# Substitutions in a nanobody designed against a PAAR domain protein

The target is a PAAR domain-containing protein from Pseudomonadota.

Target sequence: MLNNNVIVKGDITSHGGEVLEGCDDIQVEGIPVALIGHRVSCPRCEGTFLIEAGGATLQVNGRPVALEGMHTSCGAQLLARKKSLNARS

Starting nanobody, numbered sequentially along the chain: QVQLVESGGGLVQAGGSLTLSCVASGRTSSIEAMGWFRQAPGKEREFVAAIIWEYGITNYADSVKGRFTISRDDAKNTVYLQMNSLKPEETAVYYCAALLQGFDVEPSERYDYWGQGTQVTVSS

Predicted complex (target, then binder):
């Protein structure tokens, strides 16, 4: 299993970028959850890029949630820095 | 088979606080989300809050955002609803519900199991 961690606004990427957006309606520990298509900065690739759909998808209220291990349009990998208290097996 | 038992209801003054609990038993490993709904006499059952079990994702009705907090205790198979700054119009029977499949947590018809409800009365 790649991971069960949800990506939230402010999480970083393998390129040192940062997730810039989140959905205010759904949150983890009060922090908006990032969605597929949300913007991510990238200092290595010098720009703003988008979270791309991966293999497995999670939809909450019809919203396609970003998960750790998904990639941005510049190839960076999303990294969860905050863990849900309920994310363990 | 899942059984849900609510507790913690009662009478509280406007502006006060109350914590509801819901203990799940039976095949609890199949639960994907837990929600709280409420129903005042003569009104439709309305969504209050939900938590997605594995991910900790929370969703609140607009009317309770900032005042209510949903949480869970994995070890006790228990979900809590902390209600602060209560208003008289929040007087209702509060129901705990369990969702076994999917993550569309606001529609009440998506929930598979329901508790018997606990009365919350907020006096002015």
């Amino acid at each position: 299993m790649l991971n069960n961690n949800v990506i939230v606004k402010g999480d970083i990427t393998s390129h040192g970028g940062e997730v810039l957006e989140g959905c205010d309606d759904i949150q983890v520990e009060g922090i908006p959850v990032a969605l597929i298509g949300h913007r991510v900065s990238c200092p290595r690739c010098e720009g703003t890029f988008l979270i791309e759909a991966g293999g497995a998808t999670l939809q909450v209220n019809g919203r396609p949630v970003a998960l750790e291990g998904m990639h941005t349009s510049c190839g960076a990998q999303l990294l969860a820095r905050k863990k849900s208290l309920n994310a363990r097996s | 088979q899942v059984q849900l038992v609510e507790s913690g209801g009662g009478l509280v003054q406007a502006g006060g606080s109350l914590t509801l609990s819901c203990v799940a038993s039976g095949r609890t490993s199949s639960i994907e989300a837990m929600g709280w709904f409420r129903q005042a006499p003569g009104k439709e059952r309305e969504f209050v809050a939900a938590i997605i079990w594995e991910y900790g994702i929370t969703n609140y009705a607009d009317s309770v955002k900032g005042r209510f907090t949903i949480s869970r205790d994995d070890a006790k198979n228990t979900v809590y609803l902390q209600m602060n700054s209560l208003k008289p119009e929040e007087t209702a029977v509060y129901y705990c519900a369990a969702l076994l499949q999917g993550f569309d947590v606001e529609p009440s018809e998506r929930y598979d199991y329901w508790g018997q409800g606990t009365q919350v009365t907020v006096s002015s």

All structures and effects on binding described here are computed, and none has been tested by experiment.

Trial 1. F103W, in the binder's CDR3, ranks far lower than the starting sequence. In the parent, F103 lies against target L58 and V60, while its backbone hydrogen bonds to the backbone of target N61. With tryptophan, the calculation finds no reliable placement for the binder. The side chain is still aromatic and largely nonpolar, so the likely difficulty is shape: the larger indole may not fit while the main chain stays within reach of N61.

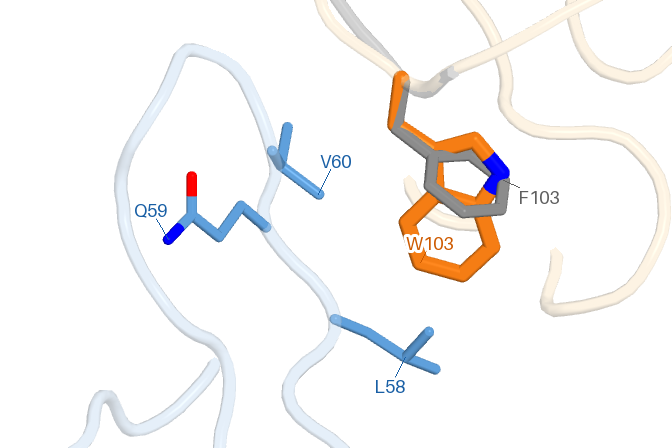
F103W beside target L58, Q59 and V60, with the old side chain in gray, the new one in orange and target residues in blue. Throughout, dashed lines are the polar contacts of just the one model drawn; the text follows the consensus of the predictions, so the two can differ.

Trial 2. I57G, in CDR2, is strongly disfavored by the calculation. The parent isoleucine touches target V6, I26 and V60, three aliphatic residues that are far apart in sequence but form one patch in the fold. The glycine variant has no dependable bound model. Removing the side chain presumably leaves this patch uncovered, and it may also loosen the binder's backbone next to T58, which hydrogen bonds to target Q27.

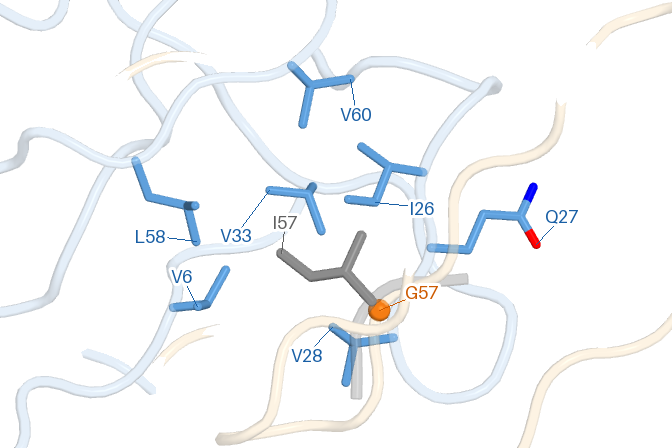
I57G with the surrounding target residues, including V6, I26, L58 and V60.

Trial 3. F103V also ranks far worse, and the binder's position becomes uncertain. Valine keeps the nonpolar character of phenylalanine but is shorter and branches close to the backbone, so it may be unable to span target L58 and V60 as the ring does. Taken with tryptophan, this suggests that hydrophobicity alone is not enough at binder position 103.

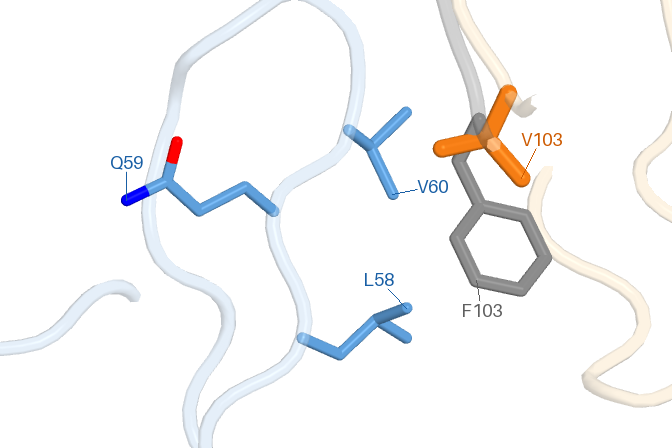
F103V shown against target L58, Q59 and V60.

Trial 4. With I57Y, the design ranks much lower. No convincing complex emerges to replace the one in which isoleucine meets target V6, I26 and V60. Tyrosine brings a long, flat ring and a hydroxyl group to a site occupied by a compact aliphatic side chain. Crowding is a plausible explanation, although no specific clash can be established without a trustworthy model.

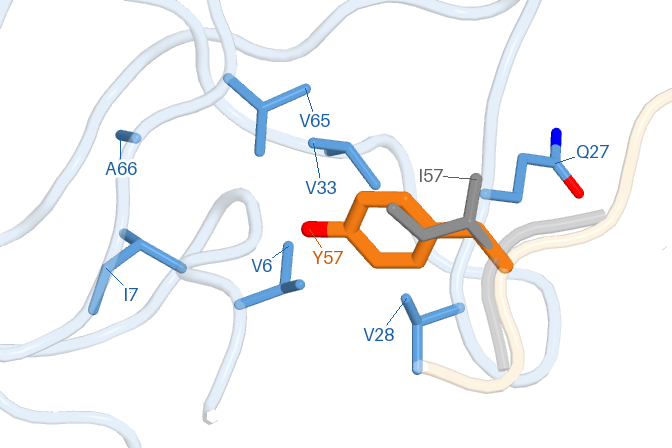
I57Y laid onto the parent's pose, among target residues including V6, Q27, V28 and V33.

Trial 5. N59H, in CDR2, ranks lower than the parent sequence. The binder's asparagine rests against target I26 and hydrogen bonds to target N61. Histidine keeps a bond to N61, contacts target D25 and hydrogen bonds to its backbone, but gives up I26. The added polar interaction evidently does not pay for the change, perhaps because the small amide fits more closely against I26 than the imidazole can.

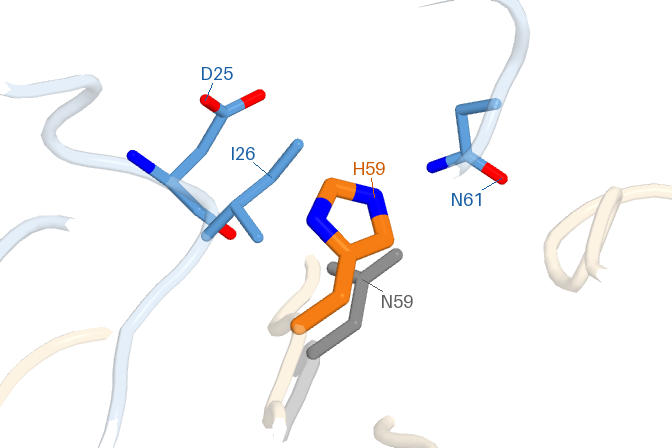
N59H near target D25, I26 and N61.

Trial 6. The calculation strongly disfavors Y55V, another CDR2 substitution. In the parent, Y55 extends across target N4, V6 and L58, and with valine there is no longer a well-defined binding mode. V6 is also a partner of binder I57, and L58 of binder F103, so the tyrosine adjoins both of their contact areas. Valine is probably too short to cover that stretch of surface.

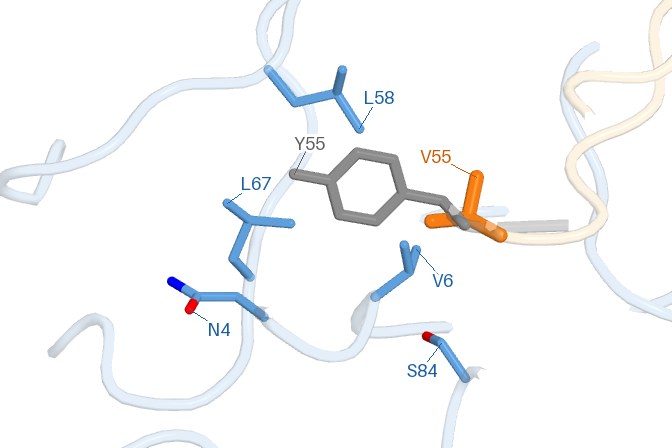
Y55V with nearby target residues, including N4, V6 and L58.

Trial 7. I57L ranks far worse, conservative as it looks. Leucine has the same volume as isoleucine and similar hydrophobicity, yet the model no longer settles on a pose. The branch moves one carbon farther from the backbone, which changes both the outline of the side chain and its conformational preferences. The inference is that target V6, I26 and V60 select for a particular shape.

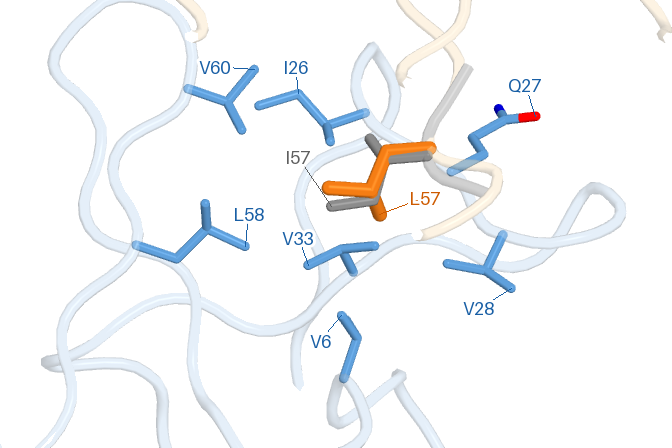
I57L amid target residues including V6, I26, V28 and V60.

Trial 8. N59Q places the design much lower in the ranking. Glutamine offers the same amide on a chain one methylene longer, and it still hydrogen bonds to target N61, but the contact with target I26 disappears. Elsewhere, binder E54 picks up a contact with target N86. Both replacements at binder position 59 keep N61 and lose I26, which points to that packing as useful, although the contacts do not fully explain the size of this drop.

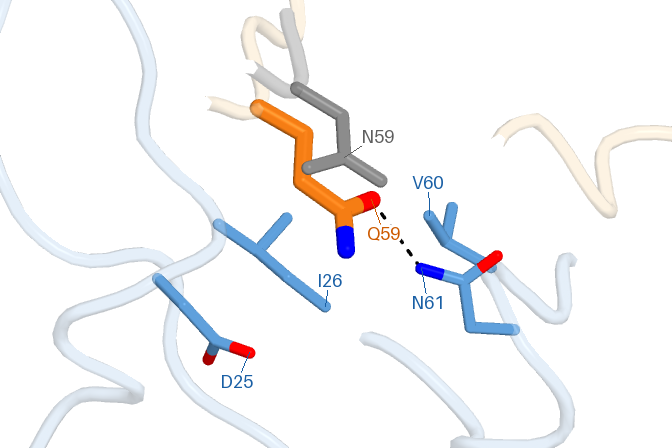
N59Q alongside target D25, I26, V60 and N61.

Trial 9. I57Q is heavily disfavored and yields no credible docked structure. It would put a polar amide where isoleucine meets target V6, I26 and V60, and these side chains offer nothing to replace the hydrogen bonds that the amide makes with water. Polarity may add to the problem here, but since glycine, tyrosine and leucine also rank far lower, the common explanation is probably the loss of isoleucine's fit.

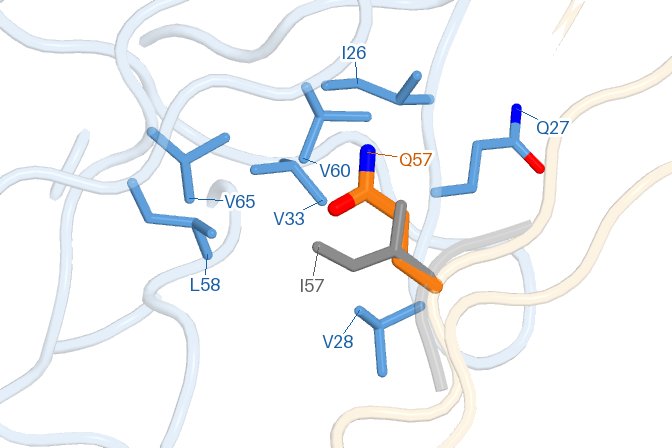
I57Q superimposed on the parent's pose, with target residues including I26, V28, L58 and V60.

Trial 10. D104R, in CDR3, ranks far below the parent sequence. The aspartate only grazes target N61, yet with arginine the binder cannot be placed with any confidence. Direct contacts do not account for this. Reversing the charge and lengthening the side chain might disturb the loop between binder F103 and V105, both of which use their backbones to engage N61.

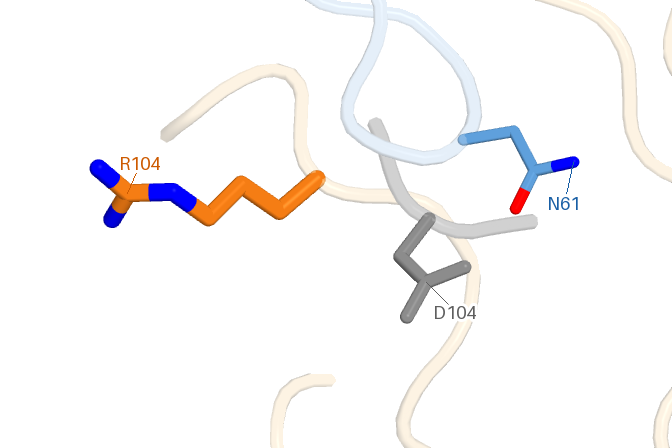
D104R next to target N61.

Trial 11. V105L, in CDR3, ranks higher, and the variant becomes the parent sequence. Valine and leucine both make a hydrogen bond from the binder's backbone to target N61, and no new contact appears to explain the gain. Leucine is larger and lacks valine's branch next to the main chain, so it may help the loop adopt the conformation that presents this bond, but that is conjecture.

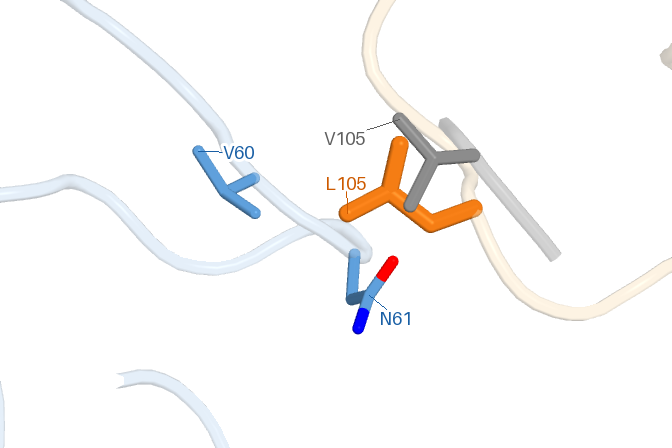
V105L beside target V60 and N61.

Trial 12. F103D, made with L105 in place, ranks worse than the new parent. Aspartate retains the backbone pairing with target N61, but it touches target Q59 in place of L58 and V60. A short, charged side chain is a poor partner for those nonpolar residues, and losing them is the likely cost. The pose survives here, unlike with tryptophan or valine, but the parent has changed, so this does not show that aspartate is the better tolerated residue.

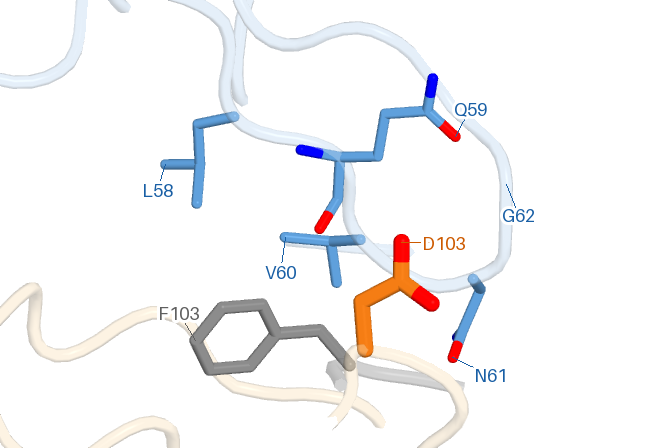
F103D with target L58, Q59, V60, N61 and G62.

Trial 13. For L105P, the ranking is far lower. Proline still touches target N61, but the backbone hydrogen bond is gone, as might be expected from a residue that has no amide hydrogen and restricts the main chain. The effect spreads beyond CDR3: binder I57 loses target V60, and framework R72 loses its contact with target L85. The backbone at this position therefore seems to help seat the binder as a whole.

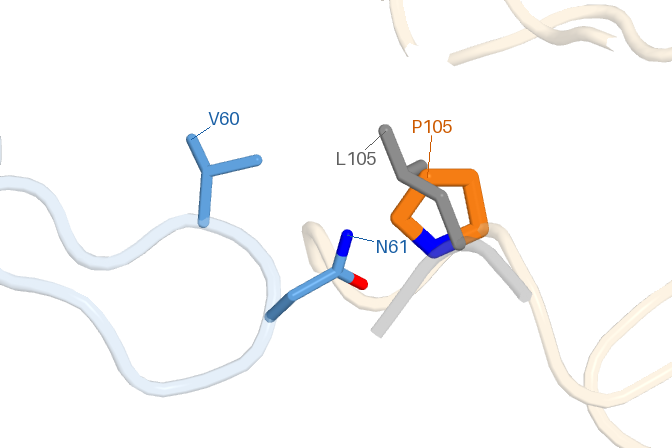
L105P close to target V60 and N61.

Trial 14. Y55Q is disfavored by the calculation. In the current parent, the tyrosine contacts target V6 and L58, whereas glutamine keeps only V6. Its neighbors in the binder suffer too, with I57 losing target I26 and V60 and N59 losing I26. A flexible polar chain can evidently reach part of the site, but the broad ring appears to be needed to hold CDR2 snugly against the nonpolar patch.

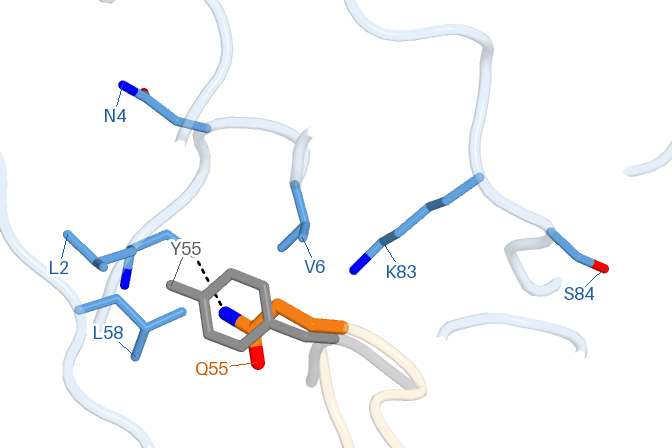
Y55Q among target residues including N4, V6, L58 and S84.

Trial 15. Y55N ranks much worse than the parent sequence. The tyrosine's contacts with target V6 and L58 give way to a model too uncertain to interpret. Asparagine is shorter than glutamine and may not manage even the V6 contact. Across the three replacements at this position, the two short side chains fare worst whether polar or not, which suggests that reach matters along with the aromatic surface.

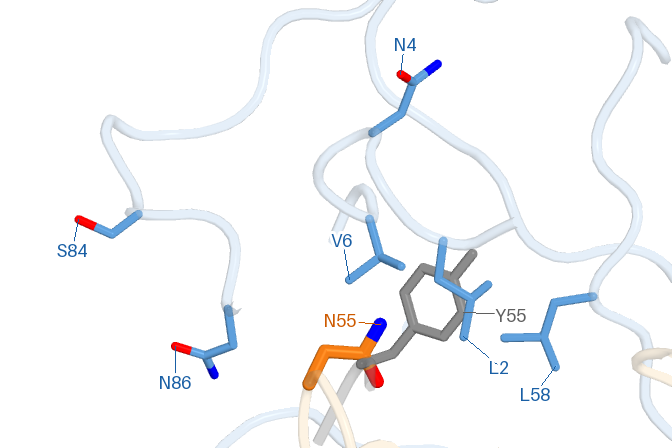
Y55N with target residues including N4, V6, L58 and N86.

Trial 16. E54T, in CDR2, is favored by the calculation and is carried forward together with V105L. The parent glutamate hydrogen bonds to target N3. With threonine, that bond is replaced by one between the binder's backbone and the backbone of target L85, and framework D74 gains a contact with L85 as well. A shorter, uncharged side chain may let the target's C-terminal segment lie closer to the binder. Since the new bond involves main-chain atoms, threonine's contribution is probably indirect.

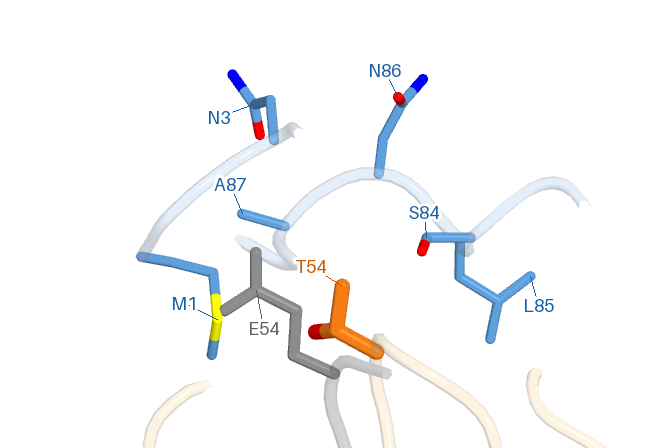
E54T near target N3 and the segment from S84 to A87.

Trial 17. W53Y, in CDR2, ranks lower, so the parent sequence is retained. Tryptophan lies against target R88, and its broad ring system is well suited to an arginine side chain. Tyrosine makes no persistent contact with the target. Both interactions gained in the previous trial also vanish, namely those of binder T54 and D74 with target L85. The larger ring may hold R88, and with it the target's C-terminal segment, in position.

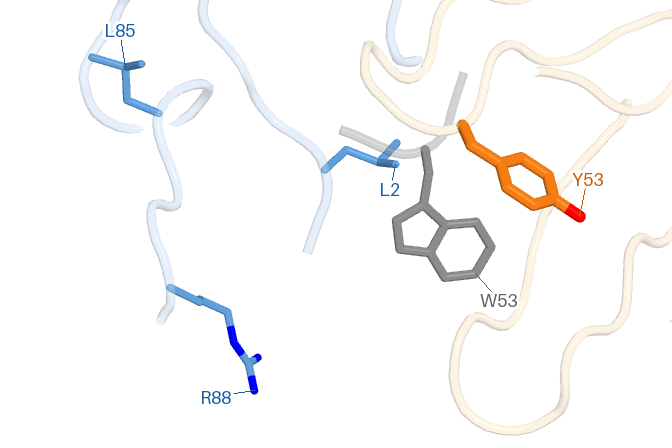
W53Y with target L2, L85 and R88.

The best design overall carries E54T+V105L. It ranks far higher than the starting sequence, and its interface is predicted with confidence.

Final sequence: QVQLVESGGGLVQAGGSLTLSCVASGRTSSIEAMGWFRQAPGKEREFVAAIIWTYGITNYADSVKGRFTISRDDAKNTVYLQMNSLKPEETAVYYCAALLQGFDLEPSERYDYWGQGTQVTVSS

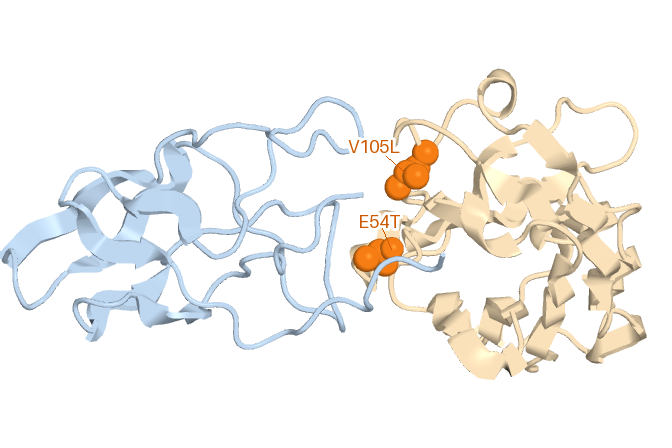
The final complex, with the target in pale blue, the binder in pale orange and the side chains that differ from the start as orange spheres.

The predictions favor a binder that closely fits the nonpolar loop surface formed by target V6, I26, L58 and V60. On the binder, that means isoleucine at 57, a long aromatic side chain such as tyrosine at 55, and phenylalanine at 103, with I52 also touching V60. Every replacement tried at 55, 57 and 103 ranks lower, including chemically similar ones.

Around this core, the modeled interface relies heavily on backbone hydrogen bonds, from binder T58 to target Q27 and from binder F103 and L105 to target N61. Leucine is preferred to valine at 105. Position 59 favors the short amide of asparagine, which in the final model reaches target N61 and the D25 backbone while staying against I26. At the target's C-terminal end, the calculation prefers threonine to glutamate at binder position 54 and tryptophan to tyrosine at 53. The binder's framework contributes here too, with R72 and D74 against target L85 and a salt bridge from D74 to target R88.

The changes to avoid, by these predictions, are reshaping the core side chains or making them more polar, enlarging the residue at 59, shrinking the ring at 53, and placing arginine at 104 or proline at 105.